The starting design is a 63-residue minibinder that sits against glucosamine-6-phosphate deaminase 2 from Bilateria, using two strands and a helix.

Target sequence: MRLVILDNYDLASEWAAKYICNRIIQFKPGQDRYFTLGLPTGSTPLGCYKKLIEYHKNGDISFKYVKTFNMDEYVGLPRNHPESYHSYMWNNFFKHIDIDPNNAHILDGNAADLQAECDAFEKKIKEAGGIDLFVGEGSM

Starting binder: MKLKDDNIFFFFDDDENGKYPHELAITVGIDENGKPVEFTKEDIKEIEEEAKKILEKYKKFLQ

The two are predicted to dock like this:
């Protein structure tokens, strides 16, 4: 395991965004080969999302052939209130990039049958071929 | 040690053909006052142990 320590939030956010961009670009996603990206939902990635949006608007990166999965609730990571996650991700990230809305998947932690929701979400991940890069957040 | 607002990213990468590391953690080392936090060896070990626990939960979805 490799640990990268950066002096402030903006540098860490930029490092994370460049890492994601480089992985997508080197993967060379296309119509028959999507890049599958796991994303965190809390406040920690906001700076990273801002940088990714900046790089997209500059023409450096496309999300057209990217599939995303927000699954923090599934794996028990600490979260903000779940009811805002869909609006949160769309307002802060997805609406500002060229991802296909059908390819942005957000686990509904408030589903009436949470087990069925988790099973359906896991099936979507398996159908996508698994996660190529998972980005998580945490505290110590 | 006390970090500002959960400033840790975990990156679990598809390790293939040795091009990218399997597991990568990014820690933002600033305190509540915006000053750099020095991590002890014990702090680093705790971060690595937590990253391994999270990896075990996600491992079935990688690849």

The binder's first strand pairs with the backbone of target F134 and G136, while its second runs along target R2, V4 and L6. Side chains from both strands meet the target helix carrying W15, A16 and Y19. The binder's helix stretches from target M1 and L3 to the surface around target M71 and I125.

All structures and outcomes here are computed, so the verdicts describe modelled interfaces that no experiment has tested. Mutations always refer to the binder, and each candidate is compared with the template, meaning the best design so far.

## Candidate 1: D6N

D6N leaves predicted affinity about level, so the template stays. The loop aspartate hydrogen-bonds to target T44 and S139, whereas asparagine only grazes target G138 and S139. Those bonds apparently contribute little here.

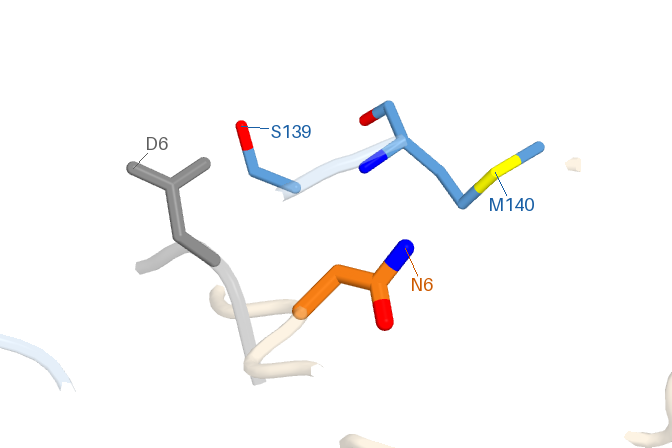
D6N near target S139 and M140, with the old binder overlaid on the new pose, the old side chain gray, the new one orange and target residues blue. Here and below, any dashes link polar atoms that lie close in one sampled model; a bond that most other predictions lack is treated as absent in the text.

## Candidate 2: T27P

T27P scores below the template and is dropped. T27, in the second strand, makes backbone hydrogen bonds with target V4 and L6. Proline loses them and merely brushes target Y9 and A12. It has no amide hydrogen to donate, which probably makes it a poor fit for this strand pairing.

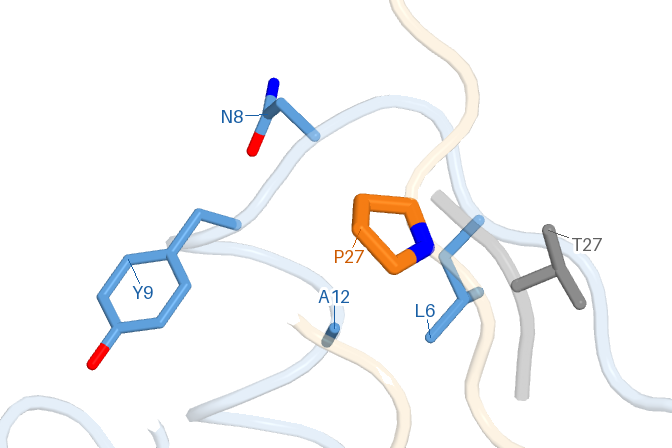
T27P near target L6, N8, Y9 and A12, with the old binder overlaid on the new pose.

## Candidate 3: F9L

Predicted affinity rises with F9L, which enters the template. In the first strand, phenylalanine rests against target T44, P45 and C48; leucine keeps the first two. The smaller hydrophobic side chain may settle more easily here, although the contacts offer no clear explanation.

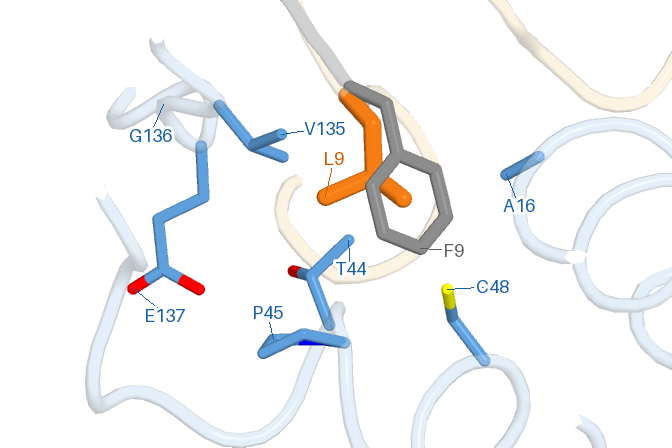
F9L among target T44, P45, C48 and their neighbours.

## Candidate 4: A25E

A25E brings a large predicted loss and is discarded. Alanine touches target M1 and pairs through its backbone with target R2 and V4. Glutamate gives up all of this for faint contact with target V4 and W15. A longer, charged side chain seems hard to accommodate without disturbing the second strand.

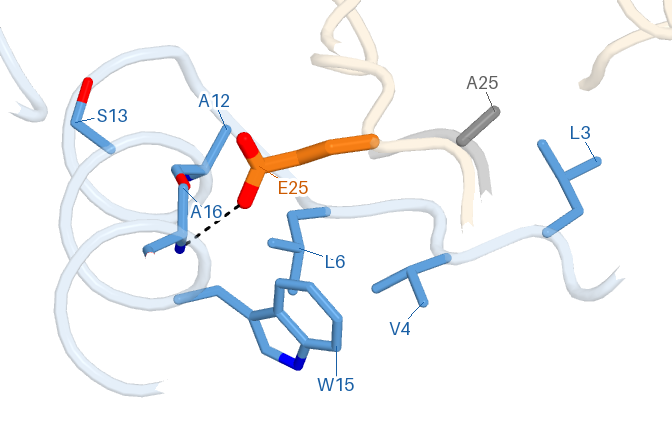
A25E near target L3, V4, L6 and W15.

## Candidate 5: F11I+D13V

With F11I+D13V, predicted affinity falls, and neither mutation is kept. F11 fills a hydrophobic patch formed by target A16, Y19, I20, L133 and V135, while D13 hydrogen-bonds to target Y19 and forms a salt bridge with target R23. Both replacements make only marginal contact. The first strand thus loses packing and polar bonds together, and the cost cannot be assigned to either mutation.

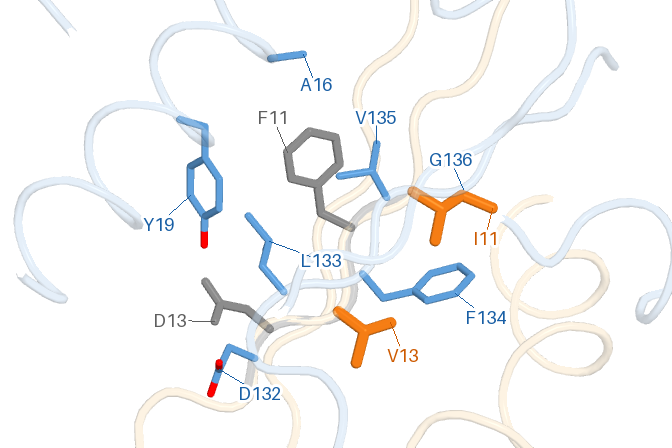
F11I+D13V with target A16, Y19 and D132 through G136.

## Candidate 6: A25F

A25F scores below the template, so alanine stays. Phenylalanine preserves the pairing with target R2 and V4 and adds contact with target L3, but binder D14 loses its backbone bond to target D132. Making room for the ring may shift the binder at a cost elsewhere.

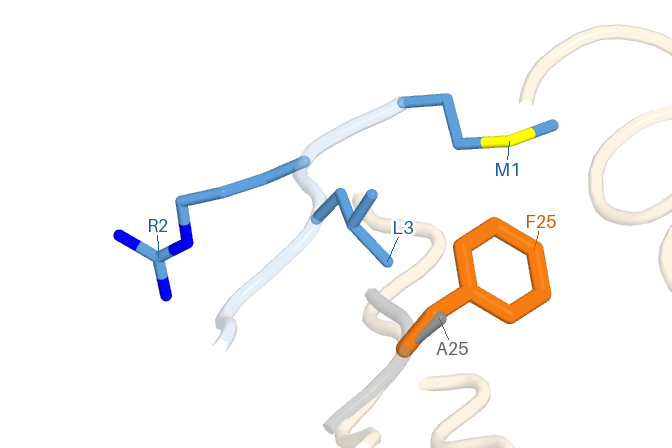
A25F beside target M1, R2 and L3.

## Candidate 7: D14R

D14R gives a predicted gain and is carried forward. The old loop residue puts a negative charge beside target D132. Arginine keeps the backbone bond to that residue, adds a salt bridge with it, and hydrogen-bonds to the backbone of target G129 and I131. Relief of charge repulsion and a longer reach into this target loop plausibly both help.

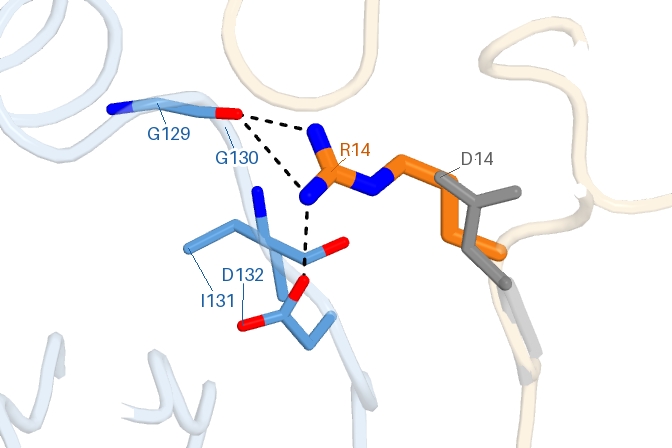
D14R against target G129, G130, I131 and D132.

## Candidate 8: A25L

Predicted affinity falls sharply with A25L, which is rejected. Leucine retains alanine's backbone bonds to target R2 and V4 and reaches target L3, while binder K60 loses its salt bridge to target D119. These changes hardly explain so large a drop. The position appears to favor a small residue, though the penalty does not simply track size.

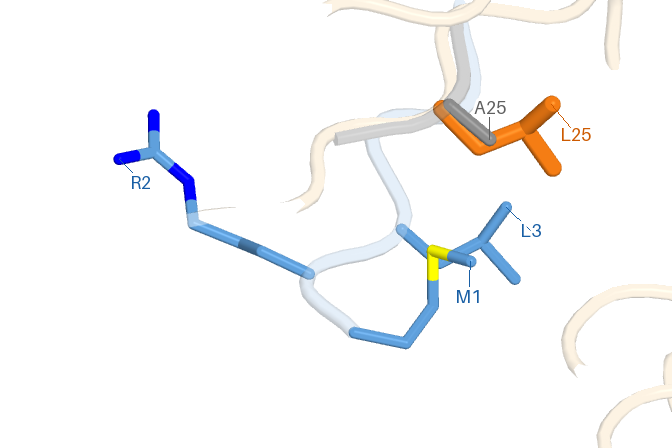
A25L next to target M1, R2 and L3.

## Candidate 9: I26Y+E46D

I26Y+E46D scores far below the template and is set aside. I26 nestles against target A12, W15 and A16, whereas tyrosine only skims target R2 and L3. Binder L24 also loses target W15. In the binder's helix, D46 makes fuller contact with target M140 than E46 does. Disrupted second-strand packing is the likelier cause, but neither mutation is tested alone.

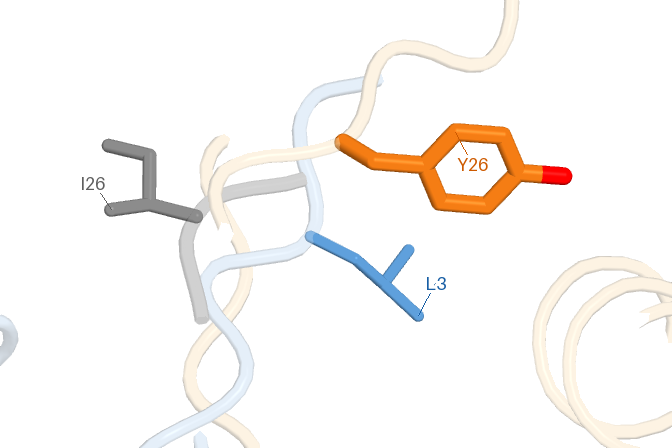
I26Y near target L3, with the old binder overlaid on the new pose.

## Candidate 10: F11Y+D13A

F11Y+D13A produces a predicted loss, leaving the template unchanged. Tyrosine holds most of phenylalanine's patch, apart from target L133. Alanine cannot supply the aspartate's hydrogen bond to target Y19 or its salt bridge with target R23. The missing bonds could be responsible, as could a hydroxyl in hydrophobic surroundings.

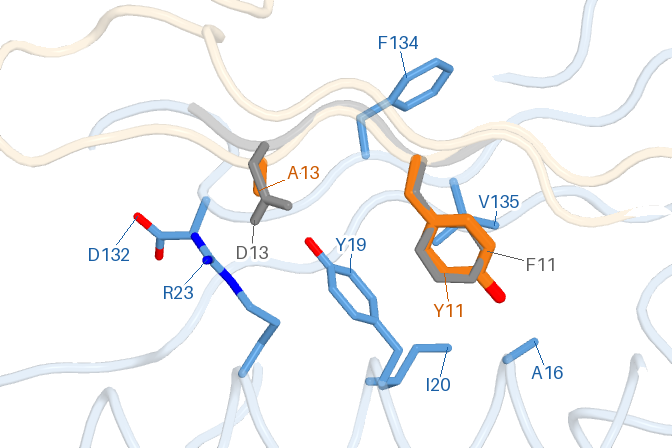
F11Y+D13A with target A16, Y19, I20, R23 and V135.

## Candidate 11: E23P

E23P scores above the template and is adopted. Like glutamate, proline touches target M1 and makes a backbone bond with target R2, for which its carbonyl remains available. Contacts do not explain the gain, and binder R14 even loses its salt bridge to target D132. Proline may stiffen the loop leading into the second strand.

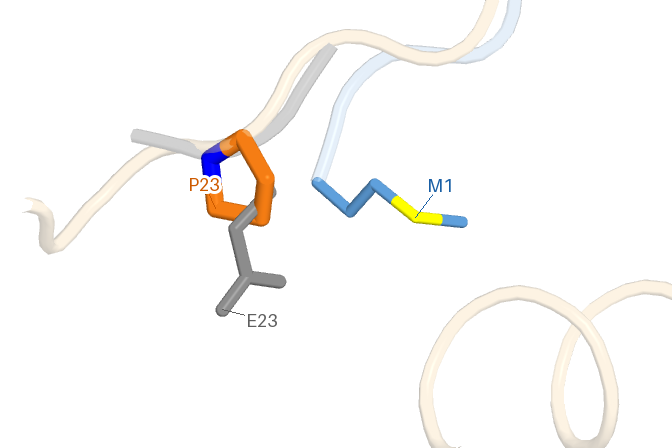
E23P beside target M1.

## Candidate 12: F10N

A large predicted loss follows F10N, so phenylalanine stays. The backbone bond to target G136 survives, but the contact with target G138 disappears. Glycine leaves its backbone exposed for a flat ring to lie against, and a small polar side chain probably cannot cover that surface as well.

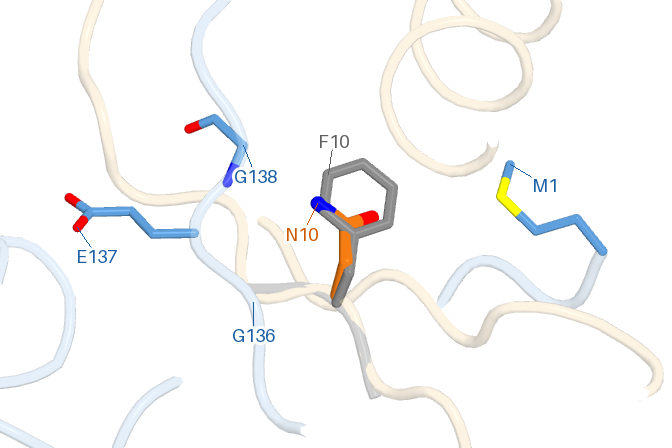
F10N with target M1, G136, E137 and G138.

## Candidate 13: F11I

F11I alone scores about even with the template and is not taken up. Isoleucine still reaches target A16, Y19 and L133, though it loses target I20 and V135. The patch evidently tolerates an aliphatic residue. That points toward D13V, or the combination, as the problem in candidate 5, although the template has changed since.

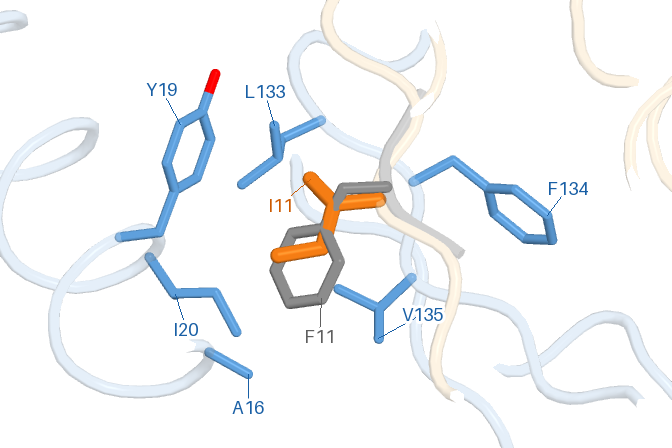
F11I among target A16, Y19, I20 and L133 through V135.

## Candidate 14: D43W

Predicted affinity holds steady with D43W, and the template keeps its aspartate. Either residue at this helix position leans on target M140. The much larger tryptophan finds no additional partner, which may be why its hydrophobic surface brings no benefit.

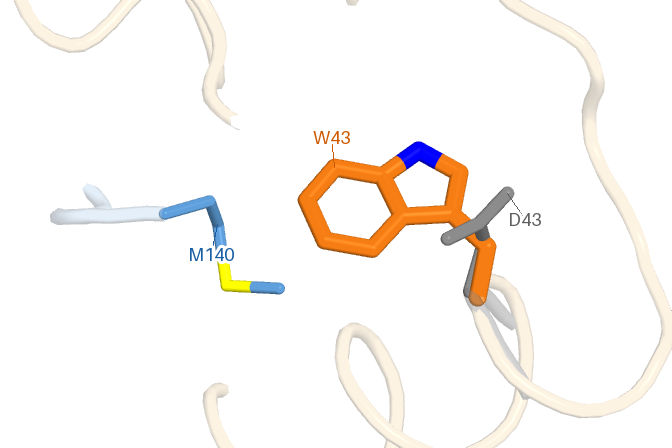
D43W next to target M140.

## Candidate 15: Y58N

Y58N makes no appreciable predicted difference and is left out. From the binder's helix, tyrosine contacts target M71 and F134 and hydrogen-bonds to target D72; asparagine retains only target F134. Binder R14 regains its salt bridge, which might compensate, or the tyrosine may matter less than its contacts suggest.

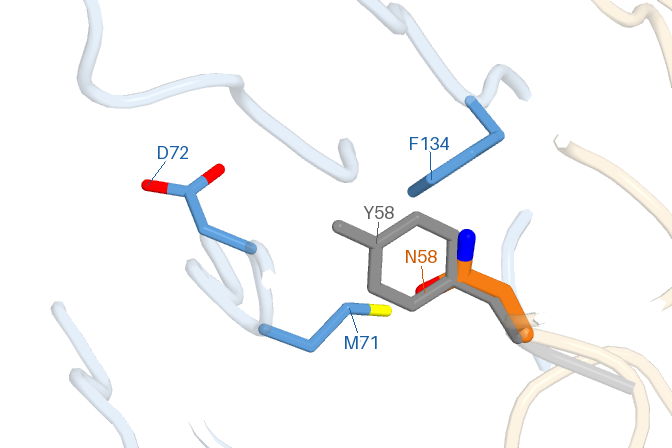
Y58N with target M71, D72 and F134.

## Candidate 16: N7F+Y20I

N7F+Y20I lowers predicted affinity, and both loop mutations are dropped. F7 trades asparagine's hydrogen bond to target T44 for wider contact with target Y9, A12 and S13. I20 loses tyrosine's bond to the backbone of target I131 and finds no lasting partner. The added packing seems not to repay the lost bonds, though the two effects cannot be separated.

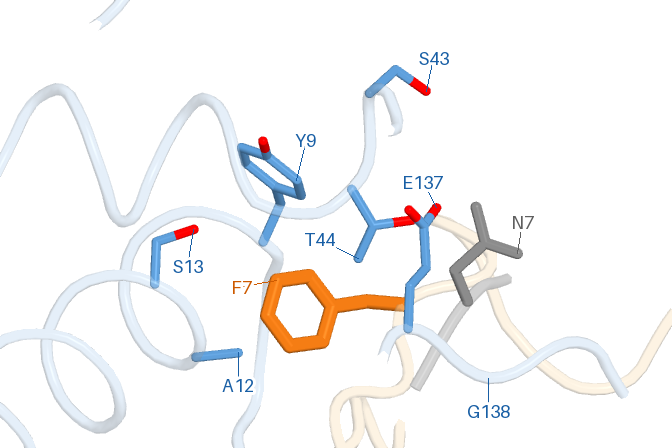
N7F near target Y9, A12, S13 and T44.

## Candidate 17: I30R

I30R scores on a par with the template, which stays as it is. In the loop after the second strand, isoleucine's contact with target D7 becomes a salt bridge. Charged groups must shed some water to pair, so the exchange may be roughly even.

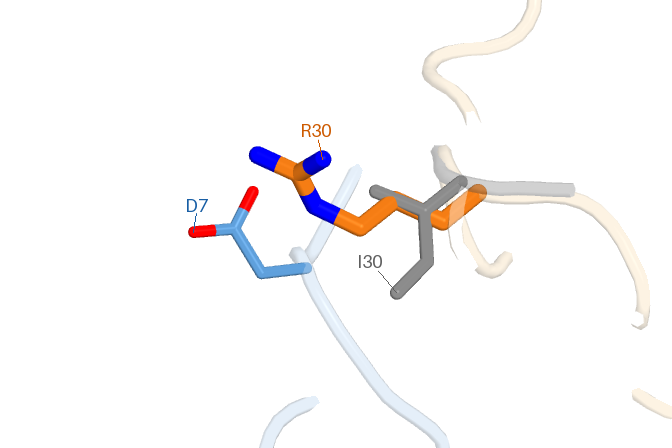
I30R beside target D7.

## Candidate 18: D5L+T27A

Predicted affinity rises with D5L+T27A, and both join the template. D5 has no stable target partner by now, and leucine in that loop only brushes target G138 and S139. A27 keeps the backbone bonds to target V4 and L6 that proline loses. Elsewhere, binder E50 gains hydrogen bonds to target S139. The benefit may be indirect, and neither mutation can claim it alone.

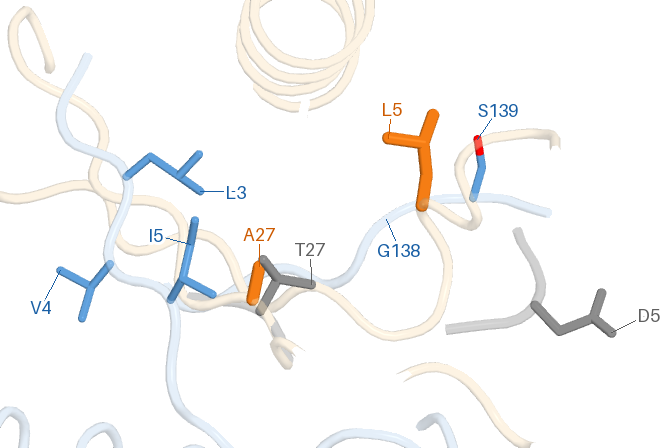
D5L+T27A with target L3, V4, I5, G138 and S139.

## Candidate 19: F10V+F61K

F10V+F61K scores far below the template and is rejected. Like asparagine, V10 keeps the backbone bond to target G136 but loses target G138. K61 touches the same target residues as phenylalanine (M71, F121, E122 and I125), but brings a charge into a mostly hydrophobic site. The parallel with F10N makes position 10 a suspect without clearing F61K.

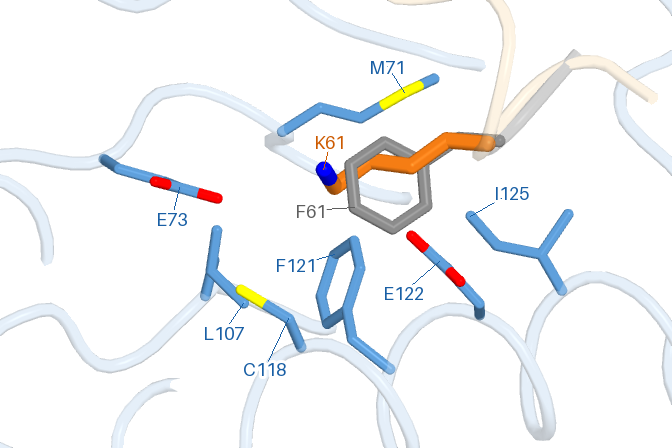
F61K among target M71, F121, E122 and I125.

## The resulting design

The best design is candidate 18, which carries D5L+F9L+D14R+E23P+T27A. It scores far above the start, and its interface is predicted with confidence.

Final binder: MKLKLDNILFFFDRDENGKYPHPLAIAVGIDENGKPVEFTKEDIKEIEEEAKKILEKYKKFLQ

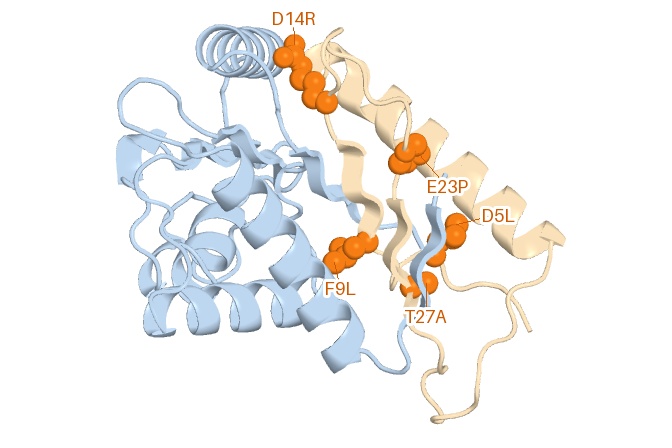
The whole final complex, with the target pale blue, the binder pale orange and side chains that differ from the start as orange spheres.

The predictions favor a binder that preserves backbone pairing along both target strands: F10, F12 and R14 with target G136, F134 and D132, and P23, A25, A27 and G29 with target R2, V4 and L6. Alanine is preferred at binder position 25 over glutamate, leucine or phenylalanine. Proline suits the loop at 23 but is best avoided in the strand at 27, where alanine or threonine maintains the pairing.

For hydrophobic packing, the models favor leucine at binder position 9, phenylalanine at 10, and phenylalanine or isoleucine at 11. Among polar residues, they prefer arginine to aspartate at 14, opposite target D132. Keeping binder D13 against target Y19 and R23, binder I26 against target W15, and binder F61 in its hydrophobic site also looks prudent, though that evidence comes from paired mutations.

Binder positions 6, 30, 43 and 58 each tolerate the one replacement tried. The changes to avoid, by these predictions, are those that crowd position 25, break the strand pairing or remove the ring at position 10.